Reading a nanobody interface with a zinicin-like metallopeptidase

The target, a zinicin-like metallopeptidase from Actinomycetes: MARSRSQRFDALVLEALEPIEQRWHAELTQLDVAVDEVPEVTTTAAEKVVWDDDVVVDANVPLARLVPAGVDRRGLPTRARIVLYRRPLEARARDGTDMADLLHDVLIEQVATYLGLDPDVIEGQ

The starting binder, a nanobody: QVQLQESGGGLVQAGGSLRLSCAASGRPRPISTMGWYRQAPGKERELVATIDTDGSTNYADSVRGRFTIARDNAKNTVYLQMNSLNPEDTAVYYCNAKKEWPLSKRTRPYWGQGTQVTVSS

The predicted pose of the binder on its target:
């Protein structure tokens, strides 16, 4: 049985994350990586939101998000998470750009944000 | 980790030609701009030519019309054809590649170790 598109994407995420985890394992033990299809739409001025049709495919759509550690509604601790958005990432990588390399770069930047370091430090020259 | 390796340098008489090559190796990453810089003894490193992924080029005035930059995206390789060389072209030539980070849009440069070009009079 062939892998689904989501299963193939998940495998690429794990592959892209592996070199970062190997080098930064001790610092990343409390960080999760998750995948959603698309970002959740939110607005601070909901009464004025008008959804015009179009289509903005790439310009303002986020590729990923870092959700900090915190507590849930019951007061239980939650772990920090990098959330990757599959559809925006697939759209950005469509022109022969290697998806694994894009995922790796996005993960480096998110890990850098999580640790408060420069992305060049995370990549390791 | 991207590594850049230059080749094709050497000694040539004035009026001659050389072709430099630079291949990117290591874990491949999309590279937005590649190019060549040069540094003569006692001088600062200066731009020679750049080429973007869409084929757009830029040349220093001192080499325009004599040098041609070309790019093979499939091989992550950039070439510099140098014609009508003169002694003022003598320098170490450095390959450069730039990558734009996808979230912040910051650029990160990669540099080769350089290849010597010497033009005798």
């Amino acid at each position: 049985m062939a892998r689904s598109r989501s299963q193939r994407f998940d495998a690429l995420v794990l592959e892209a994350l592996e070199p970062i985890e190997q080098r930064w394992h001790a610092e990343l033990t409390q960080l999760d990586v998750a995948v959603d299809e698309v970002p959740e739409v939110t607005t601070t001025a909901a009464e004025k939101v008008v959804w015009d049709d179009d289509v903005v495919v790439d310009a303002n759509v986020p590729l990923a998000r870092l959700v900090p550690a915190g507590v849930d509604r019951r007061g239980l601790p939650t772990r920090a998470r990098i959330v990757l958005y599959r559809r925006p990432l697939e759209a950005r990588a469509r022109d022969g750009t290697d998806m694994a390399d894009l995922l790796h770069d996005v993960l480096i930047e998110q890990v850098a944000t999580y640790l408060g370091l420069d992305p060049d430090v995370i990549e390791g020259q | 980790q991207v590594q850049l390796q230059e080749s094709g340098g050497g000694l040539v008489q004035a009026g001659g030609s050389l072709r430099l090559s630079c291949a990117a190796s290591g874990r491949p990453r999309p590279i937005s701009t590649m190019g060549w810089y040069r540094q003569a003894p006692g001088k600062e490193r200066e731009l020679v030519a750049t080429i973007d992924t869409d084929g757009s080029t830029n040349y220093a005035d001192s080499v325009r019309g004599r040098f041609t930059i070309a790019r093979d995206n499939a091989k992550n390789t950039v070439y510099l054809q140098m014609n009508s060389l003169n002694p003022e072209d003598t320098a170490v030539y450095y390959c450069n590649a730039k990558k734009e980070w996808p979230l912040s849009k910051r650029t990160r440069p990669y540099w080769g170790q350089g290849t010597q070009v010497t033009v005798s009079s």

The site is mostly helical and rich in acids, including the target's Asp101, Asp105, Glu109, Asp118, Asp120 and Glu123, with hydrophobic residues such as Leu63, Leu102 and Val106 among them. The binder meets it mainly through CDR1 and CDR3. Residues are numbered sequentially along each chain, without an antibody scheme.

All structures and outcomes here are computed, and none has been checked by experiment. Each candidate mutates the binder and is compared with the reference, the best design so far.

In the binder's CDR1, Pro28 grazes the target's Asp101, and Arg29 forms salt bridges with Asp105 and Glu123. What are P28V and R29S together likely to do to binding?

Result: Likely enhance it, and this candidate becomes the reference. Val28 still only brushes Asp101, while Ser29 lies against the target's Asp98 and Asp101 and hydrogen bonds with both. The binder's Arg108 picks up the bridge to Asp105. A small polar residue may let CDR1 settle closer, though the two mutations cannot be credited separately.

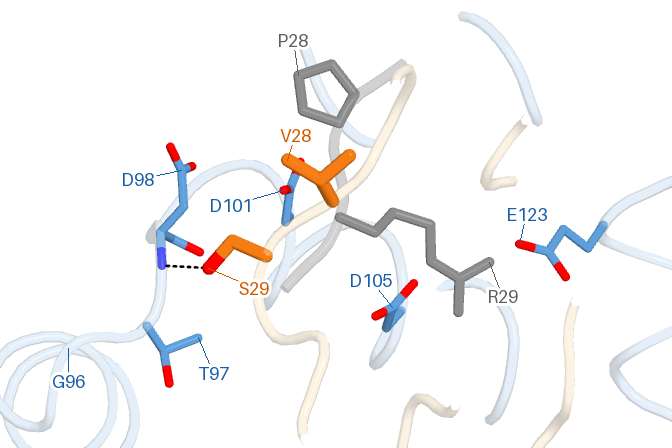
P28V and R29S near the target's Asp98, Asp101, Asp105 and Glu123, with old side chains gray, new ones orange and target residues blue. Dashes in these pictures mark polar contacts in a single prediction; only those that persist from model to model count as bonds in the text.

The binder's Arg106, in CDR3, pairs with the target's Asp118. Would R106Y be a predicted gain or loss?

Result: A large loss. The complex can no longer be modelled with confidence, so there are no new contacts to read. Tyrosine probably cannot replace a positive charge beside this acid.

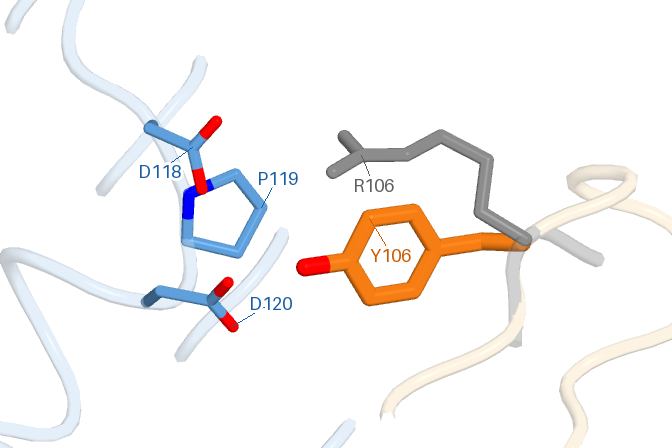
R106Y on the reference pose, beside the target's Asp118, Pro119 and Asp120.

The binder's Leu103, in CDR3, rests against the target's Leu63, Val106, Glu109 and Gln110, and its backbone hydrogen bonds to Glu109. Claim: the L103G candidate and the reference are predicted to bind about equally. True or false?

Result: False; the candidate is predicted to bind far worse, with no reliable placement. Glycine presumably leaves the hydrophobic patch uncovered and loosens the loop.

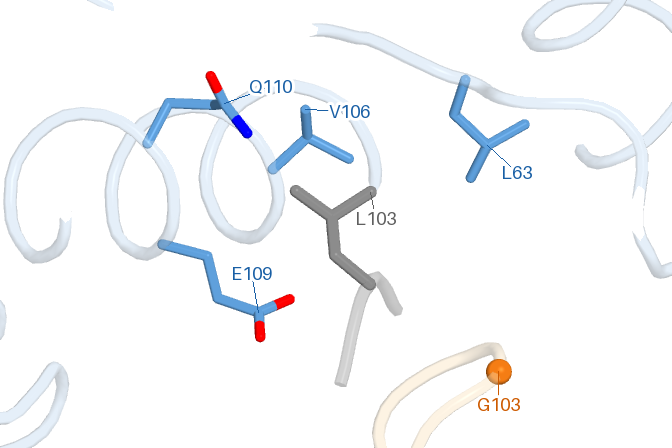
L103G on the reference pose, among the target's Leu63, Val106, Glu109 and Gln110.

The binder's Ser29 hydrogen bonds with the target's Asp98 and Asp101, and its Arg106 pairs with Asp118. With S29R and R106G, is predicted binding stronger or weaker?

Result: Much weaker, and the binding mode becomes uncertain. Either mutation could contribute, but restoring an arginine in CDR1 evidently does not make up for removing this one from CDR3.

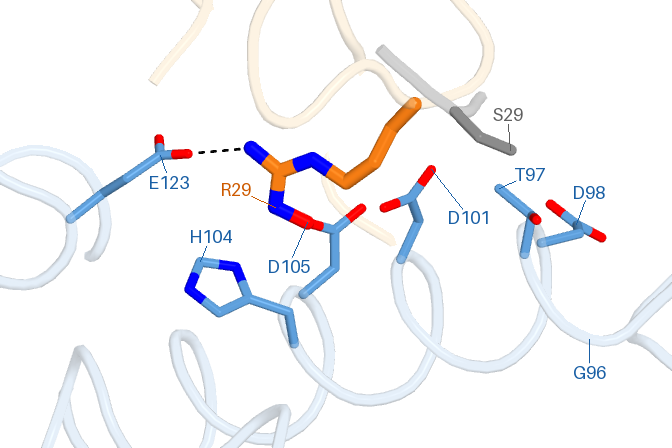
S29R near the target's Asp98, Asp101, Asp105 and Glu123.

The binder's Pro102, in CDR3, sits against the target's Leu102, Asp105 and Val106. Does P102N improve predicted binding?

Result: No, it is a severe regression, without a dependable complex. Proline likely both stiffens the loop and offers a nonpolar surface, and asparagine does neither.

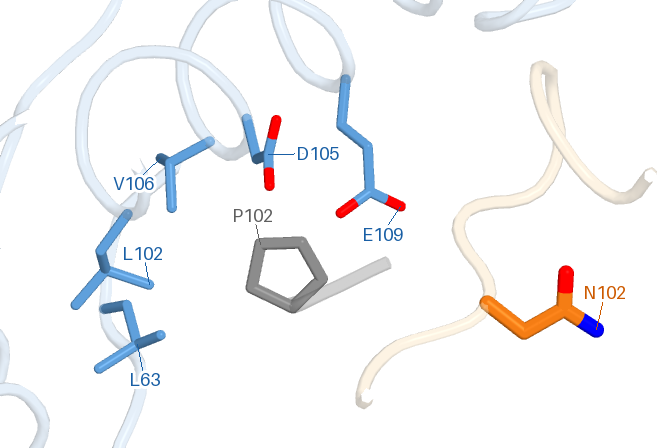
P102N on the reference pose, near the target's Leu102, Asp105 and Val106.

The binder's Arg108, in CDR3, bridges the target's Asp105 and Glu123. What is R108Y likely to do to binding?

Result: Likely diminish it. Tyr108 finds packing against the target's Asp118 and Pro119, but both salt bridges go, and the binder's Ser29 loses its hydrogen bonds too. Aromatic contact seems a poor exchange for charge pairing here.

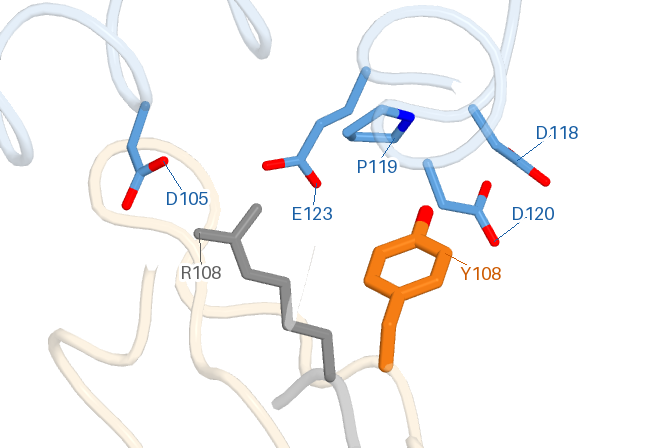
R108Y among the target's Asp105, Asp118, Pro119 and Glu123.

In the binder's CDR3, Lys99 pairs with the target's Asp105, and Arg106 with Asp118. Would K99L with R106Y be a predicted gain or loss?

Result: A heavy loss, leaving no trustworthy pose. Two charge pairs are removed, but R106Y alone already costs a great deal, so this says little about Lys99.

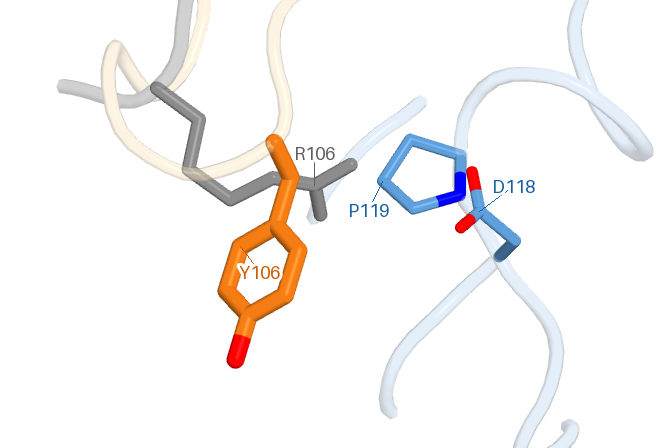
R106Y on the reference pose, beside the target's Asp118 and Pro119.

The binder's Arg106 and Arg108 together engage the target's Asp118, Asp105 and Glu123. Claim: R106Y with R108Y leaves predicted binding about the same. True or false?

Result: False; predicted binding is far worse, and the nanobody's position is unresolved. Each mutation is unfavorable alone, and together they probably leave these acids short of positive partners.

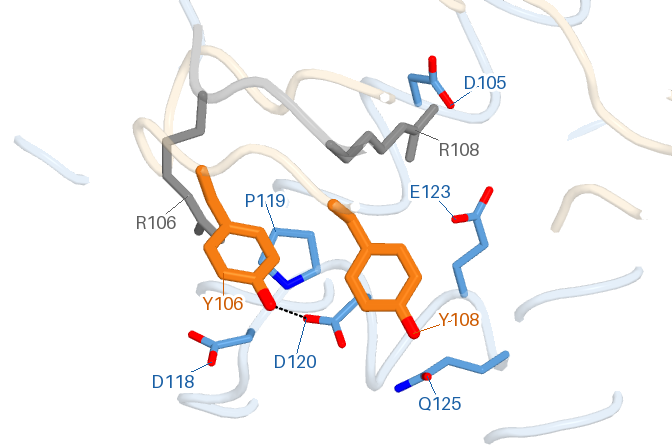
R106Y and R108Y near the target's Asp105, Asp118, Asp120 and Glu123.

The binder's Tyr110, at the end of CDR3, hydrogen bonds to the target's Glu123 and touches Gln125. Is Y110D predicted to be a stronger or weaker binder?

Result: Far weaker, with no convincing arrangement of the two chains. Aspartate lacks tyrosine's reach and hydrogen bond donor, and may also repel Glu123.

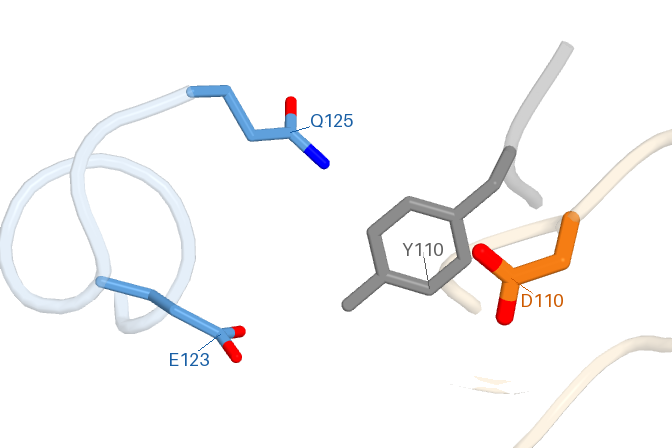
Y110D beside the target's Glu123 and Gln125.

The binder's Leu103 covers the target's Leu63 and Val106, while Ser104 holds Glu109 through both backbone and side chain. Do L103V and S104G improve predicted binding?

Result: No, they bring a steep decline and an uncertain complex. Valine is shorter and glycine has no hydroxyl; either change could be responsible.

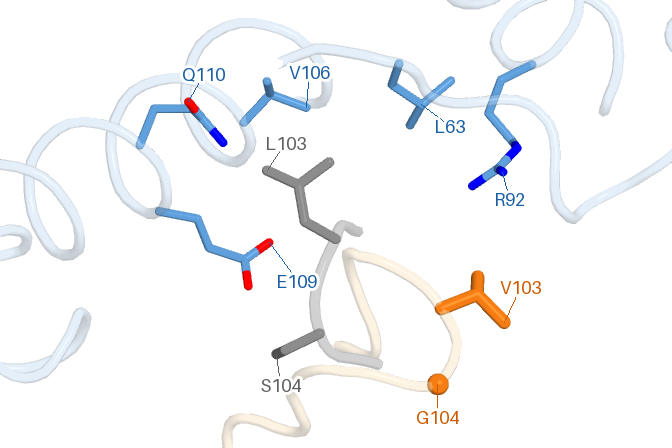
L103V and S104G on the reference pose, near the target's Leu63, Val106, Glu109 and Gln110.

The binder's Ser104 and Tyr110 hydrogen bond to the target's Glu109 and Glu123, respectively. What are S104T and Y110N likely to do to binding?

Result: Likely diminish it sharply; no reliable pose emerges. Both replacements can donate hydrogen bonds, so geometry may be the problem, with threonine branched and asparagine short. Their effects cannot be separated.

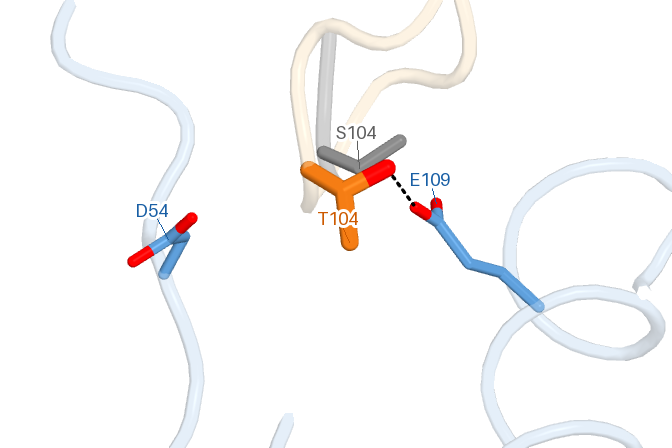
S104T with the target's Asp54 and Glu109.

The binder's Val28 only skims the target's Asp101, and its Ser104 bonds to Glu109. Would V28L with S104D be a predicted gain or loss?

Result: A large loss, with the binding mode again in doubt. An aspartate facing Glu109 suggests repulsion, although an effect of Leu28 cannot be excluded.

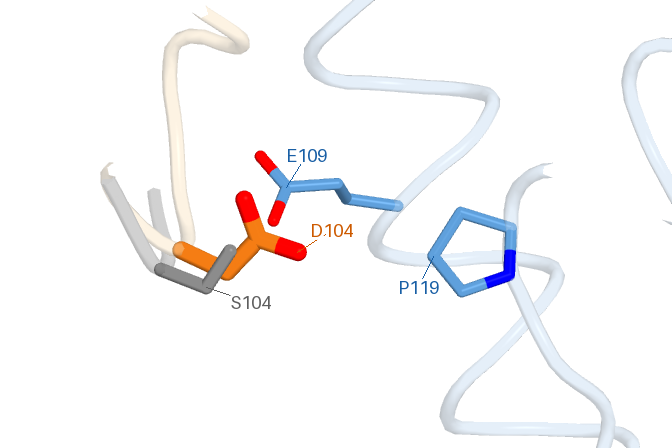
S104D on the reference pose, near the target's Glu109 and Pro119.

The binder's Pro30, in CDR1, makes only glancing contact with the target's Thr97. Claim: P30M leaves predicted binding about the same. True or false?

Result: False; the candidate is predicted to bind better and becomes the reference. Met30 packs against the target's Thr97, Asp101, Leu102 and Asp105. Elsewhere, the binder's Arg106 adds a bridge to Asp120, and its Tyr110 leaves Gln125. The longer, flexible side chain probably reaches surface that proline leaves unused.

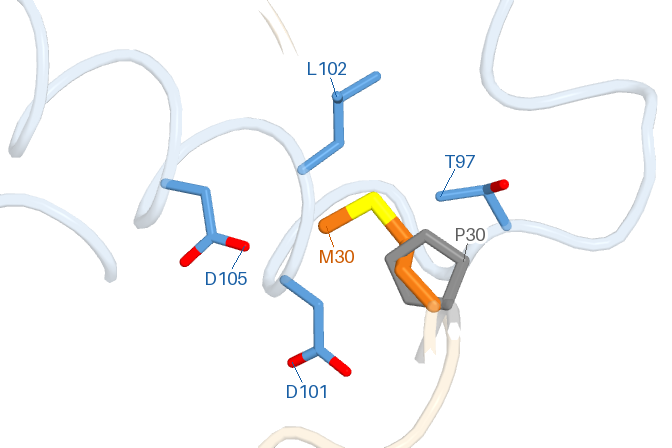
P30M among the target's Thr97, Asp101, Leu102 and Asp105.

The binder's Met30 now lies along the target's Thr97, Asp101, Leu102 and Asp105, while its Pro109, in CDR3, has no persistent partner. With M30R and P109D, is predicted binding stronger or weaker?

Result: Stronger, and both mutations join the reference. Arg30 keeps contact with the target's Leu102 and forms a salt bridge with Asp98, whereas Asp109 makes no lasting contact. The new charge pair is a plausible explanation, but an indirect effect of P109D on the loop remains possible.

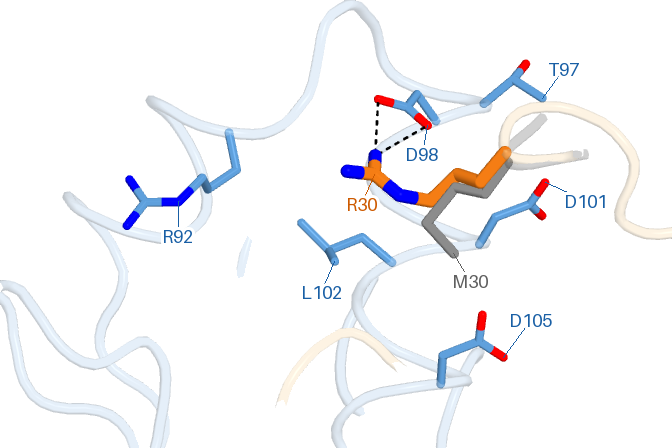
M30R near the target's Thr97, Asp98, Asp101, Leu102 and Asp105.

In the binder's CDR3, Trp101 spreads across the target's Asp105, Ile108, Glu109, Pro119 and Glu123, and Lys105 now pairs with Asp58. Do W101R and K105G improve predicted binding?

Result: No, this is a major regression, with no credible pose. Even among acids, arginine may be unable to replace the broad ring, though the loss of the lysine could matter too.

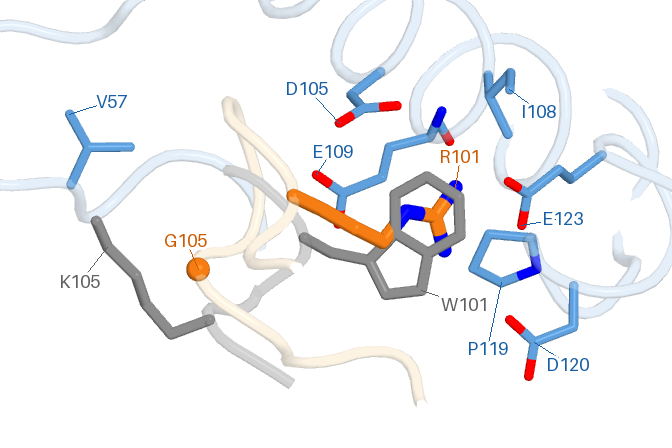
W101R and K105G on the reference pose, with the target's Asp105, Ile108, Glu109, Pro119 and Glu123.

The best design carries P28V, R29S, P30R and P109D. Its interface is modelled with confidence, and it is predicted to bind far better than the starting nanobody.

Its sequence: QVQLQESGGGLVQAGGSLRLSCAASGRVSRISTMGWYRQAPGKERELVATIDTDGSTNYADSVRGRFTIARDNAKNTVYLQMNSLNPEDTAVYYCNAKKEWPLSKRTRDYWGQGTQVTVSS

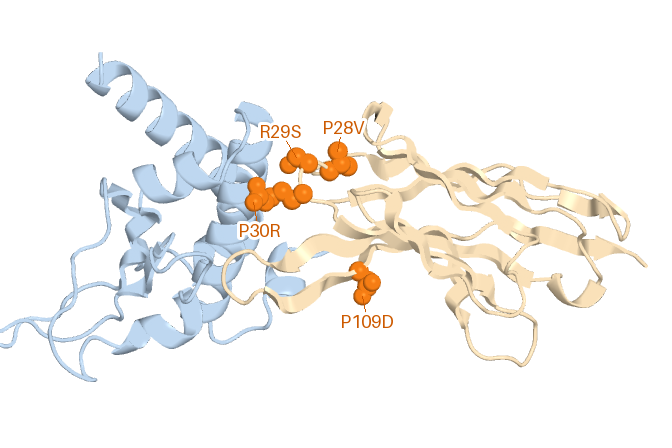
The final complex, with the target pale blue, the binder pale orange and side chains that differ from the start as orange spheres.

What does this target want from a binder? The predictions favor a nonpolar CDR3 core surrounded by partners for the target's acids. On the binder, single mutations support keeping Pro102 and Leu103 against the hydrophobic patch, Arg106 and Arg108 for salt bridges, and Tyr110 for its reach to the target's Glu123. The binder's Trp101, Ser104, Lys99 and Lys105 also look worth keeping, though they were changed only in pairs. CDR1 offers room to improve, with a small hydrogen bonding residue at 29, tried alongside Val28, and a long side chain at 30 that reaches the target's Leu102 and perhaps pairs with Asp98. The predictions weigh against shrinking the core, trading the CDR3 arginines for tyrosine, or placing an acid directly opposite the target's Glu109 or Glu123.